Computed mutation series for a minibinder against the Tfx C-terminal domain-containing protein of Ignicoccus hospitalis

The binder covers a mostly helical surface of its target, the DNA binding protein Tfx C-terminal domain-containing protein from Ignicoccus hospitalis. The centre of this surface is a greasy helical stretch near the end of the target chain, interrupted by a tyrosine and a few charged residues. An earlier helical region lines one side, and an acidic loop residue lies at the edge. Structures and outcomes alike are computed: each verdict on binding comes from a predicted interface score, not a measurement, and whether any design really binds is unknown.

Target sequence: MLRSKGYGVTEIAKMLNTSKQNVTSLIKRGMKNVKKYEVTYKLLKASGAKRVVFFDEGVKLYDVASQLIKIADSLSIKLKGNINDIMSYLKFEGDVINGALAKPHAVGVLEDGHLVVLKDEALEEFGKLVTLYETVVNKGDLSER

Starting binder, 93 residues: SYKLKFAKKLYLAAELAKEQGLDTAVALYFFFSRHMNEFVKDPELRDRIIDEGGEIAAGAESEDDLDAVVDDFVDLLDKNGVFDNPEFQAMLN

Folding the sequences together gives this model.
Amino acid sequence: MLRSKGYGVTEIAKMLNTSKQNVTSLIKRGMKNVKKYEVTYKLLKASGAKRVVFFDEGVKLYDVASQLIKIADSLSIKLKGNINDIMSYLKFEGDVINGALAKPHAVGVLEDGHLVVLKDEALEEFGKLVTLYETVVNKGDLSER
Amino acid sequence: SYKLKFAKKLYLAAELAKEQGLDTAVALYFFFSRHMNEFVKDPELRDRIIDEGGEIAAGAESEDDLDAVVDDFVDLLDKNGVFDNPEFQAMLN
């Protein structure tokens, strides 16, 4: 996904005013870590979500989309597209088998009506970041030591 | 006082990130962004602060840069009046 956002070798080299060899080295490392780059991008988007909703394995895709629409409505956010567009996006971003989630997911509702879908490593890392945030907010004063 | 309290929270966040195996820059940006989303009500100001905070986080290369990163985050909030916000002050207490 993030590779389609201008990750071409020649284009990057011009933007950074650097050699193609240096760009090739960075891309070689990034291609081994494309999943990590995508994970980080999703975590950064999720940091701005107005609400994050957790869905267990087995929840029907239609119910996921319907629930997200209801939650967005409660936040006065209009999701991009109709319910079919939302379901198609969830199929593209998530893991769906027989019309249901194949594993746990979290979905962030962004202020502009976009969604961010978290699964696998991104979901695990997001859980750690949320726990970290809550720990620092609740404990957060070193004077407690 | 409020600057020091927030700086301590940033250092704690960085330490917890290391313990959890999280990328420190990502963790600090995540922590920072969620605070700004909660406490900065003006969307234009909030989004500018978060975007500048993203540049600060993206500039961090290693643990050796942590002091500079923390100072830059604190300075960003200070210049934008965030430490004068009573709700933010209450959260820090």
């Amino acid at each position: 996904m993030l590779r389609s956002k201008g990750y071409g070798v020649t284009e990057i080299a011009k933007m950074l005013n650097t050699s193609k060899q240096n760009v090739t080295s960075l891309i070689k490392r990034g291609m081994k870590n494309v999943k990590k780059y995508e994970v980080t991008y999703k975590l950064l988007k999720a940091s701005g979500a107005k609400r994050v909703v957790f869905f267990d394995e087995g929840v029907k895709l239609y119910d996921v989309a319907s629930q997200l629409i209801k939650i967005a409505d409660s936040l006065s956010i209009k999701l991009k597209g109709n319910i079919n567009d939302i379901m198609s996006y969830l199929k593209f971003e998530g893991d769906v088998i027989n019309g249901a989630l194949a594993k746990p997911h979290a979905v962030g509702v962004l202020e502009d009506g976009h969604l961010v879908v978290l699964k696998d490593e991104a979901l695990e890392e997001f859980g750690k970041l949320v726990t970290l945030y809550e720990t620092v907010v609740n404990k957060g004063d070193l004077s407690e030591r | 006082s409020y600057k020091l309290k927030f700086a301590k929270k940033l250092y704690l966040a960085a330490e917890l990130a290391k313990e959890q195996g999280l990328d420190t820059a990502v963790a600090l940006y995540f922590f920072f962004s969620r605070h700004m989303n909660e406490f900065v009500k003006d969307p234009e100001l909030r989004d500018r602060i978060i975007d500048e905070g993203g540049e600060i986080a993206a500039g961090a290369e290693s643990e050796d840069d942590l002091d500079a990163v923390v100072d830059d985050f604190v300075d960003l909030l200070d210049k934008n009046g965030v430490f004068d916000n009573p709700e933010f002050q209450a959260m820090l207490n």

In the starting model, the first binder helix sets Lys9, Leu12 and Leu16 against target Leu132, Thr135 and Val136. The second helix brings Tyr29, Phe30, Phe31, Arg34 and His35 to target Leu44, Ser47, Phe126, Leu129, Val130, Tyr133 and Val136. On the third helix, Arg46 forms a salt bridge with target Glu111, although target Lys50, of like charge, is close by. Each candidate below is built on the baseline, meaning the best design so far, and is compared with it.

1. The first candidate carries L22R. Leu22 sits in the loop after the first binder helix and rests against target Lys128. The mutant underperforms the baseline in silico by a wide margin, and the baseline stands. The model finds no dependable placement for the complex, so the contacts of Arg22 cannot be read. A likely reason is charge: arginine and target Lys128 are both positive.

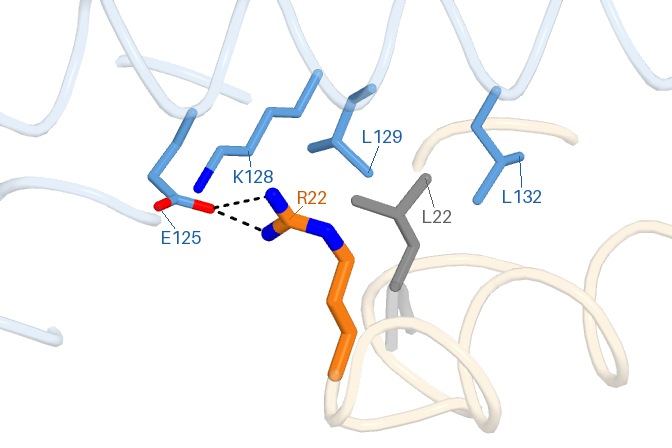
Close-up of L22R with target Glu125, Lys128, Leu129 and Leu132; the old side chain is gray, the new one orange and the target's residues blue. These views use one predicted model apiece and draw its polar contacts as dashes; the description keeps to bonds found in a majority of the models.

2. L22K changes the same loop residue, again starting from a leucine that lies against target Lys128. Predicted affinity falls steeply, and the baseline is kept. Once more the docked arrangement is too uncertain to show what the new side chain meets. Lysine, like arginine, would probably repel target Lys128.

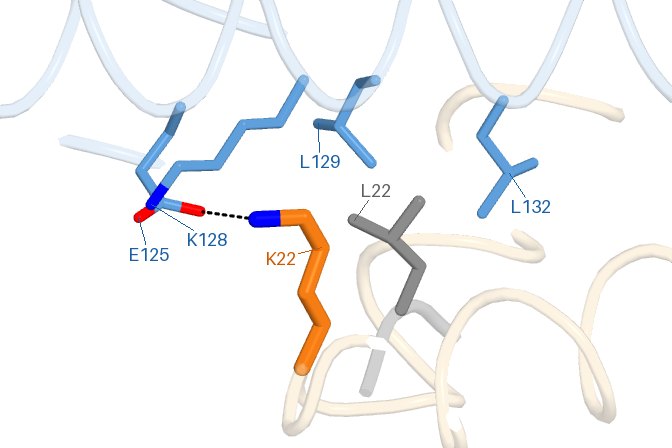
Close-up of L22K with target Glu125, Lys128, Leu129 and Leu132.

3. This candidate combines K9M + L22F + F31L. In the baseline, Lys9 on the first helix hydrogen bonds to the backbone of target Val136 and lies along Val136 and Gly140; Leu22 meets target Lys128; Phe31 on the second helix covers target Tyr133 and Val136. The trio is inferior by the score, and by a large amount, so none of it is carried forward. No trustworthy complex is predicted. Methionine cannot replace lysine's hydrogen bond, which may contribute, but the three mutations cannot be separated.

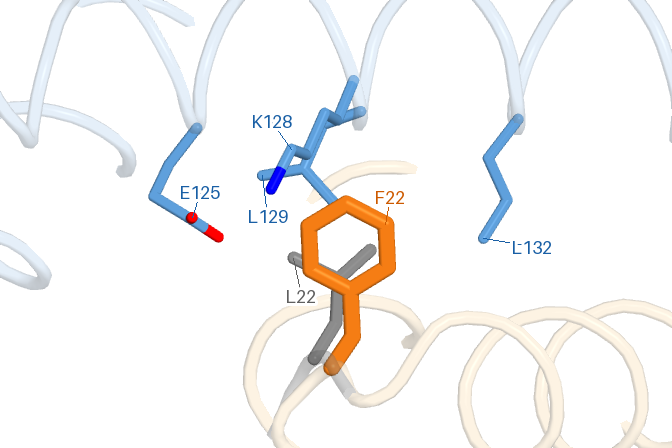
Close-up of L22F with target Glu125, Lys128, Leu129 and Leu132.

4. Q20R + F30Q + F31H alters the end of the first helix and the middle of the second. Gln20 only grazes target Lys128, Phe30 fills a space among target Ser47, Phe126, Leu129 and Val130, and Phe31 meets target Tyr133 and Val136. The candidate ranks far lower than the baseline, which remains in place. Its pose is unresolved, so no new contacts can be described. Putting polar side chains where two phenylalanines met mostly greasy residues is a plausible cause, though Q20R may also matter.

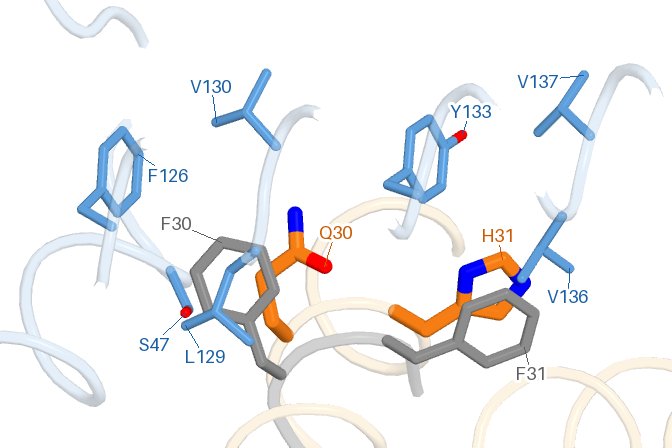
Close-up of F30Q and F31H with target Ser47, Phe126, Leu129, Val130, Tyr133, Val136 and Val137.

5. A13M acts on the first helix, where the small Ala13 makes only slight contact with target Leu132 and Val136. The candidate outperforms the baseline in silico and becomes the new baseline, so Met13 is carried forward. The new side chain lies firmly against target Leu132, Tyr133 and Val136. Methionine is longer than alanine and still nonpolar, which probably suits this greasy patch.

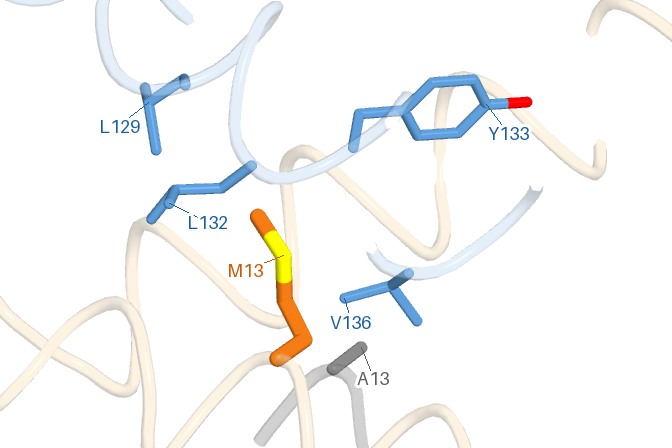
Close-up of A13M with target Leu129, Leu132, Tyr133 and Val136.

6. E15D + L16W + F31M touches both leading helices. Glu15 has no lasting contact with the target, Leu16 rests on target Leu132, and Phe31 covers target Tyr133 and Val136. The combination is computed to be strongly unfavorable, and the baseline is unchanged. The prediction does not commit to a binding arrangement. Tryptophan's much greater bulk at position 16 may be hard to fit, but the effects of the three mutations are not separable here.

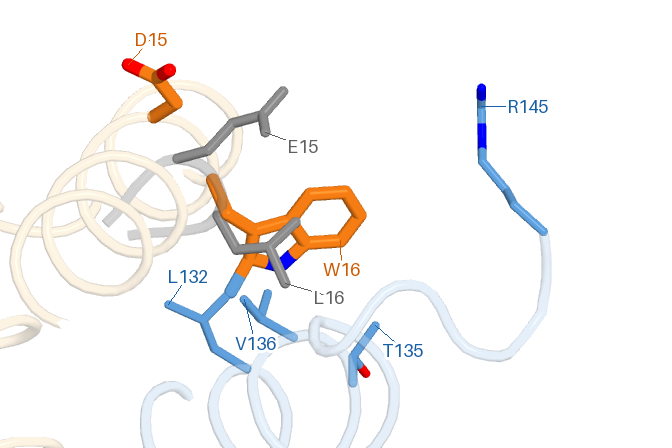
Close-up of L16W and E15D with target Leu132, Thr135, Val136 and Arg145.

7. R34Q changes a second-helix residue whose side chain lies against target Ser47 and Tyr133. The mutant ranks lower than the baseline, and Arg34 is retained. Gln34 stays against target Tyr133 and hydrogen bonds to the backbone of target Ser47. Elsewhere, binder Phe30 reaches target Tyr133, and binder Asp51 contacts and hydrogen bonds to target Thr18. These gains do not explain the lower rank; the loss of arginine's length and charge may.

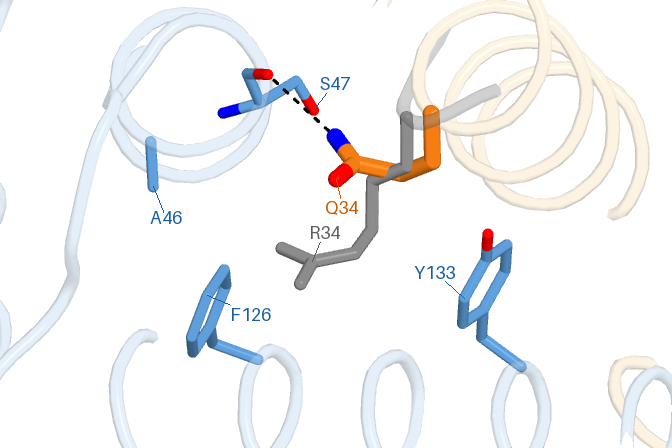
Close-up of R34Q with target Ala46, Ser47, Phe126 and Tyr133.

8. M13L exchanges one greasy side chain for another at the first-helix position where Met13 meets target Leu132, Tyr133 and Val136. Predicted affinity falls, and Met13 stays in the baseline. Leu13 keeps target Leu132 and Val136 but no longer reaches Tyr133, while binder Phe30 loses target Val130. Leucine's shorter side chain probably accounts for the lost reach.

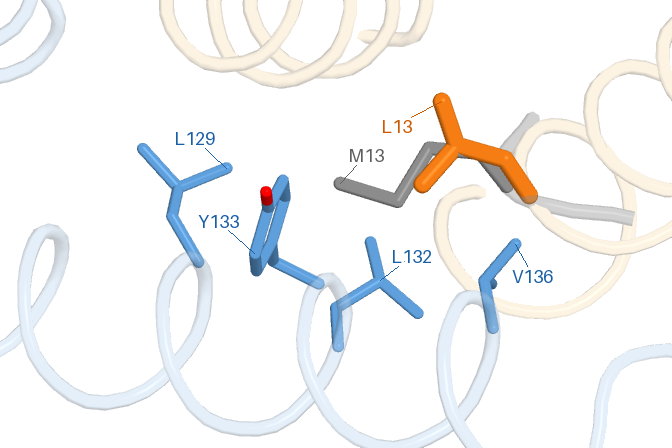
Close-up of M13L with target Leu129, Leu132, Tyr133 and Val136.

9. L12K + M13A + R34A alters three contact residues. Leu12 lies on target Val136, Met13 on target Leu132, Tyr133 and Val136, and Arg34 on target Ser47 and Tyr133. The score places this candidate far below the baseline, which is kept. With no settled model of the complex, the replacements' contacts are unknown. A charge facing Val136 and two shortened side chains would all be expected to weaken the predicted interface, in unknown proportions.

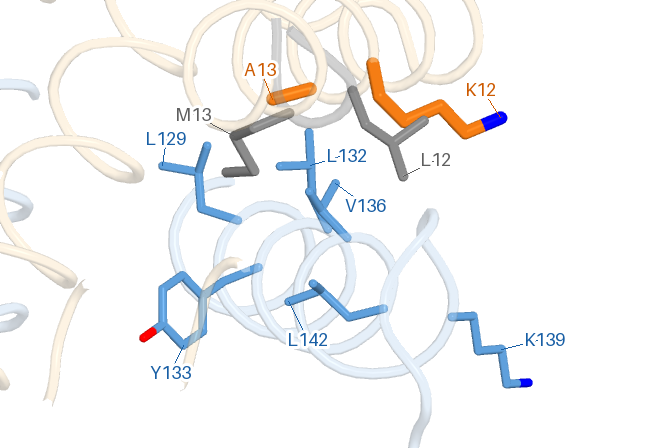
Close-up of M13A and L12K with target Leu129, Leu132, Tyr133, Val136, Lys139 and Leu142.

10. H35D + E38R + P43K covers the second helix and the start of the third. His35 rests against target Tyr133, Glu38 touches that tyrosine only lightly, and Pro43 has no steady partner on the target. The trio is superior by the score, and all three mutations enter the new baseline. Asp35 and Arg38 both contact and hydrogen bond to target Tyr133, while Lys43 remains without a steady contact. Binder Met91 gains target Val137, and Arg34 loses target Ser47. Polar partners for the tyrosine are a likely benefit, but no single mutation can claim the gain.

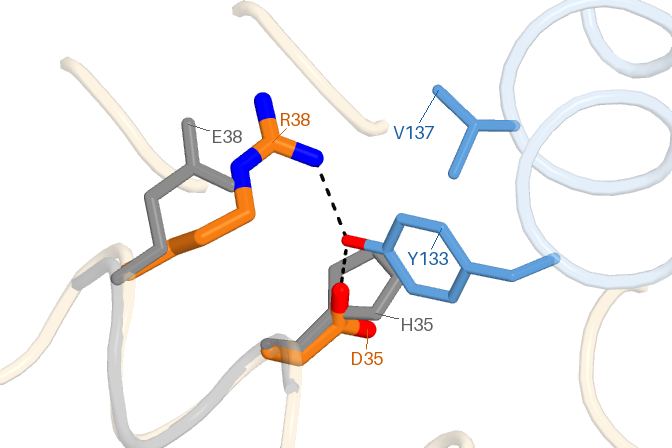
Close-up of H35D and E38R with target Tyr133 and Val137.

11. K9Y + L22Y + S33D removes three established contacts. Lys9 hydrogen bonds to the backbone of target Val136 and lies against that residue, Leu22 now meets target Glu125, Lys128 and Leu129, and Ser33 hydrogen bonds to target Ser47. The candidate underperforms by a wide margin, leaving the baseline as it was. The predicted complex is too uncertain to interpret. Larger side chains at positions 9 and 22 may fit poorly, but S33D came with them and the cause stays open.

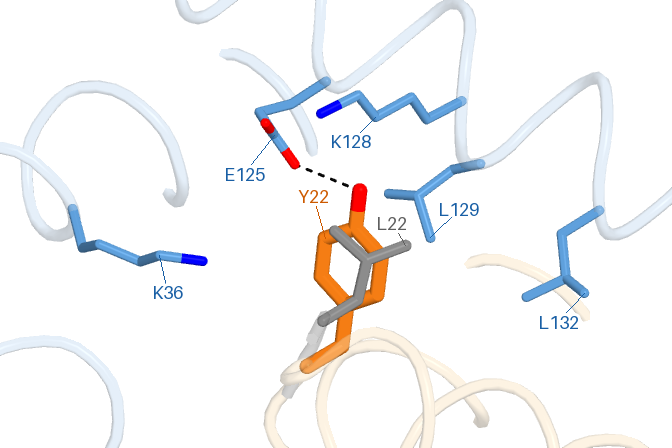
Close-up of L22Y with target Lys36, Glu125, Lys128, Leu129 and Leu132.

12. K18E + V26T + F73M spans the first, second and fourth helices. Val26 lies against target Thr40, whereas Lys18 and Phe73 have no steady contact with the target. Predicted affinity rises, and all three mutations are carried into the new baseline. Thr26 makes only light contact with target Arg29, Thr40 and Leu43, and positions 18 and 73 still meet nothing consistently. Binder Arg34 gains a hydrogen bond to the backbone of target Ser47. These contacts do not show which mutation helps, or how.

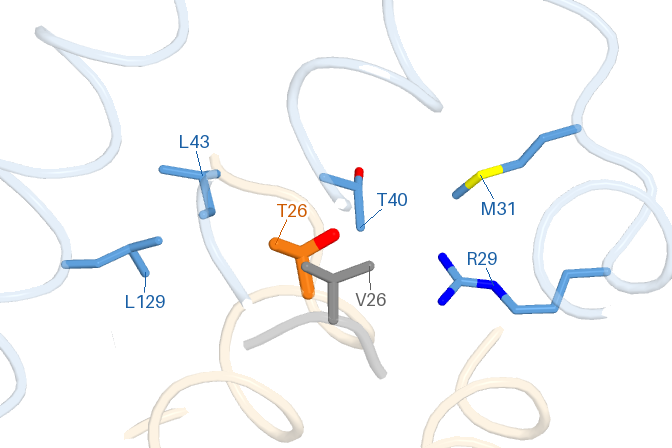
Close-up of V26T with target Arg29, Met31, Thr40, Leu43 and Leu129.

13. L16W is tried alone on the first helix, where Leu16 rests on target Leu132. The mutant ranks far lower, and Leu16 remains in the baseline. Trp16 touches target Leu132, Thr135 and Lys139, but the salt bridge between binder Asp23 and target Arg29 disappears. Tryptophan's bulk probably costs more elsewhere than its added contacts return.

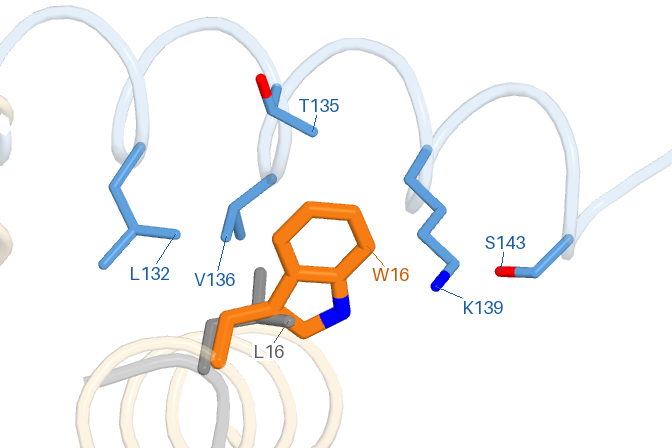
Close-up of L16W with target Leu132, Thr135, Val136, Lys139 and Ser143.

14. M13E + A17E + R34H places two acids on the first helix and a histidine on the second. Met13 meets target Leu132 and Val136, Ala17 just reaches Leu132, and Arg34 contacts target Ser47 and Tyr133 and hydrogen bonds to the Ser47 backbone. The result is computed to be highly unfavorable, and the baseline holds. Glu13 keeps only Val136, Glu17 still grazes Leu132, and His34 retains the hydrogen bond and Tyr133. The binder shifts: Phe31 gains target Leu129, but Lys9 loses its hydrogen bond to Val136, Leu22 loses Glu125, and Asp23 loses its salt bridge with Arg29. Acids beside greasy target residues are a likely problem, though not an isolated one.

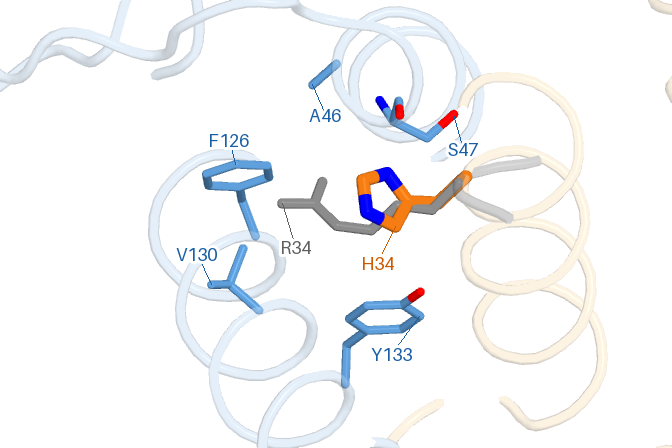
Close-up of R34H with target Ala46, Ser47, Phe126, Val130 and Tyr133.

15. F30G strips the side chain from a second-helix residue that lies among target Leu43, Ser47, Phe126, Leu129 and Val130. The mutant is inferior by a large amount, so Phe30 stays. Gly30 scarcely meets target Ser47 and Leu129, and the pose moves. The backbone of binder Gln20 hydrogen bonds to target Lys128, and Thr26 hydrogen bonds to target Thr40. In exchange, Asp23 loses its salt bridge with target Arg29, and Ser33 and Arg34 lose their hydrogen bonds to target Ser47. Glycine probably leaves the greasy pocket unfilled.

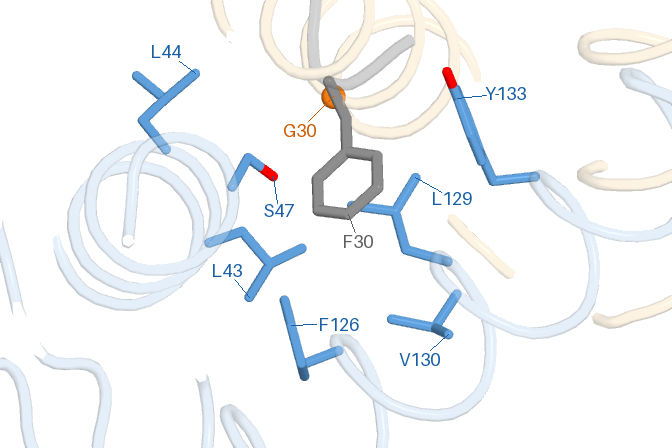
Close-up of F30G with target Leu43, Leu44, Ser47, Phe126, Leu129, Val130 and Tyr133.

16. Q20M + L22M + R46K alters the end of the first helix, the loop and the third helix. Gln20 lightly touches target Lys128 and Leu132, Leu22 meets target Glu125, Lys128 and Leu129, and Arg46 forms a salt bridge with target Glu111. In silico the candidate falls well short of the baseline, which is retained. Met20 contacts Lys128 and Leu132 more firmly, Met22 loses Glu125, and Lys46 preserves the salt bridge. Binder Phe30 also loses target Val130. These modest changes do not explain so large a drop.

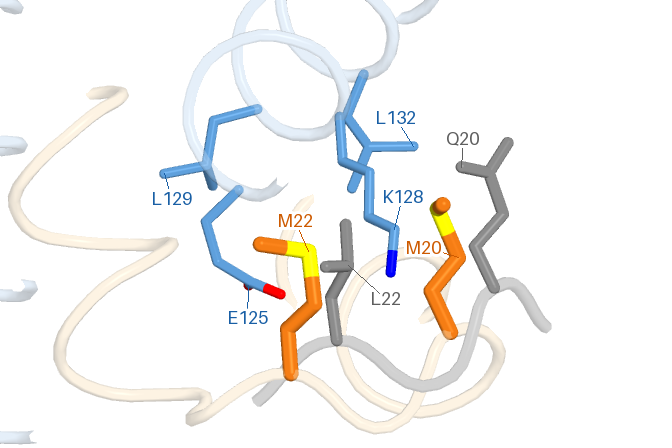
Close-up of L22M and Q20M with target Glu125, Lys128, Leu129 and Leu132.

17. L12T + T26Y + A58Q changes the first three helices. Leu12 lies on target Val136, Thr26 lightly touches target Arg29, Thr40 and Leu43, and Ala58 rests against target Arg29. The candidate ranks far below the baseline, and none of its mutations is kept. Thr12 still meets Val136 and hydrogen bonds to target Asp141; Tyr26 contacts Thr40, Leu43 and Leu129; Gln58 hydrogen bonds to target Asn22 and touches Ser25. Binder Lys8 also forms a salt bridge with target Glu144, while Phe30 loses Val130 and Ser33 loses its hydrogen bond to Ser47. The many new contacts leave the poor result unexplained.

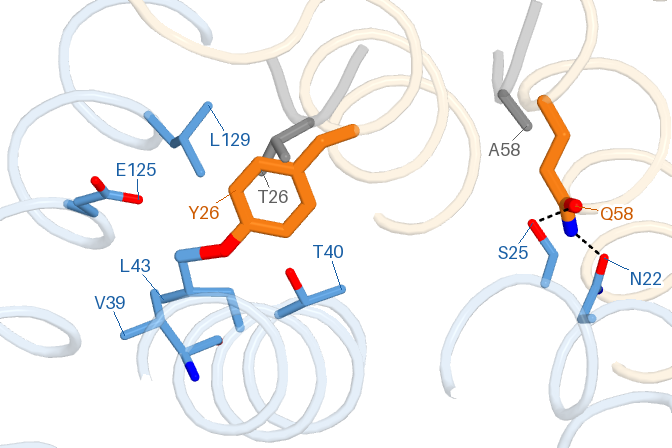
Close-up of T26Y and A58Q with target Asn22, Ser25, Val39, Thr40, Leu43, Glu125 and Leu129.

18. L16F + F30V + E55D modifies one residue on each of the first three helices. Leu16 rests on target Leu132, Phe30 fills the space among target Leu43, Ser47, Phe126, Leu129 and Val130, and Glu55 slightly touches target Ser25. Predicted affinity drops sharply, and the baseline is unaltered. No reliable complex emerges from which to read contacts. Valine is smaller than phenylalanine and may fill that space poorly, but its share of the loss is unknown.

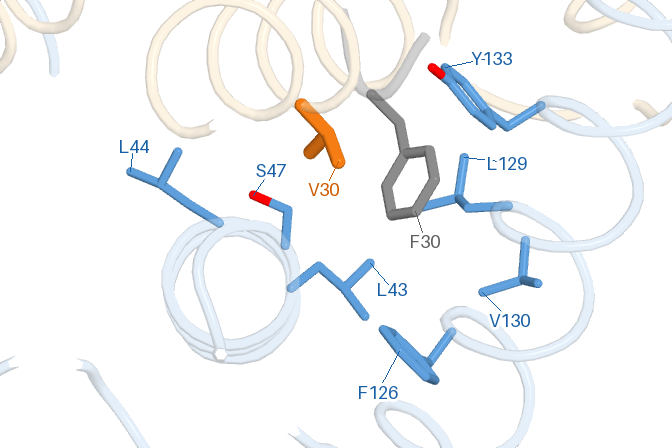
Close-up of F30V with target Leu43, Leu44, Ser47, Phe126, Leu129, Val130 and Tyr133.

19. M13Q + Y29I + F31I replaces one first-helix and two second-helix residues. Met13 meets target Leu132 and Val136, Tyr29 lies against target Leu44, and Phe31 covers target Tyr133 and Val136. The trio is far inferior by the score, and the baseline is not replaced. Gln13 keeps only Val136, Ile29 scarcely reaches Leu44, and Ile31 meets Leu132 and Tyr133. Leu22 loses target Glu125, Phe30 loses Val130, and Arg34 loses its hydrogen bond to the Ser47 backbone. Losing two aromatic rings is a plausible cause, but M13Q is not ruled out.

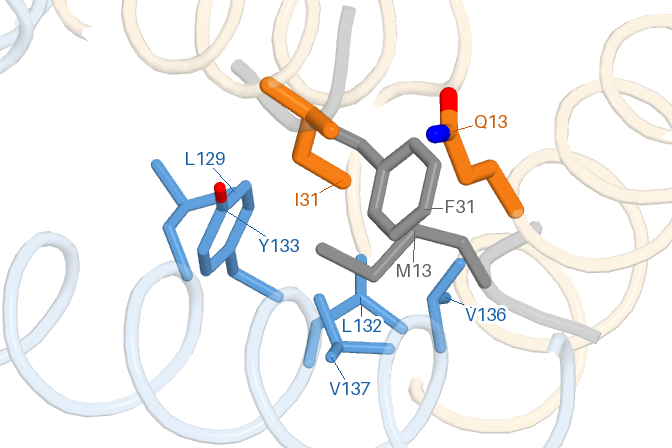
Close-up of F31I and M13Q with target Leu129, Leu132, Tyr133, Val136 and Val137.

The best design overall is candidate 12, which joins A13M + H35D + E38R + P43K + K18E + V26T + F73M and ranks far higher than the starting binder by the score.

Final binder: SYKLKFAKKLYLMAELAEEQGLDTATALYFFFSRDMNRFVKDKELRDRIIDEGGEIAAGAESEDDLDAVVDDMVDLLDKNGVFDNPEFQAMLN

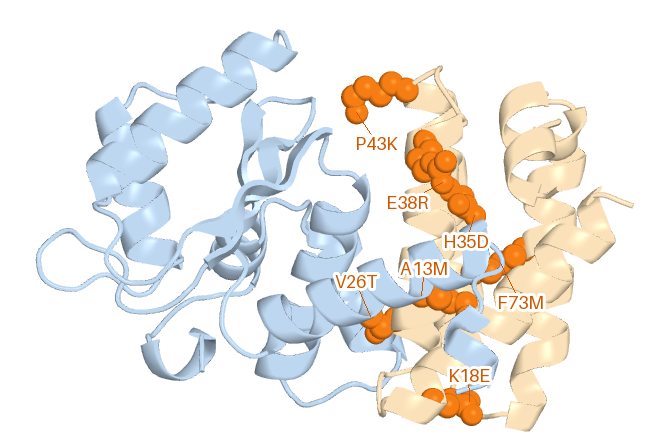
The whole final complex, with the target pale blue, the binder pale orange, and the side chains that differ from the start shown as orange spheres.

For this target, the predictions favor a greasy first helix facing target Leu132 and Val136. Position 13 wants a long, nonpolar side chain: methionine outranks both alanine and leucine in single changes. Position 16 favors leucine, since tryptophan alone is heavily penalized. In the loop, Leu22 suits the surface around target Lys128, and arginine or lysine there is best avoided; phenylalanine, tyrosine and methionine also fail, but only in combinations.

On the second helix, Phe30 appears central. Glycine alone is costly, and the groups containing glutamine or valine also fall. Phe31 looks worth keeping, although every replacement was tested alongside other mutations. Arg34 outranks glutamine directly, while alanine and histidine were judged only in groups. Around target Tyr133, the predictions favor Asp35 and Arg38, with the caution that they arrived together with P43K.

Lys9 and Leu12 also belong to the modelled interface, but their replacements were never isolated. The salt bridges from binder Asp23 to target Arg29 and from binder Arg46 to target Glu111 are sensible features to preserve, though neither has been tested alone. Finally, new contacts are not enough by themselves: several candidates gain them and still rank lower, so a mutation is best judged by what the rest of the interface loses as well.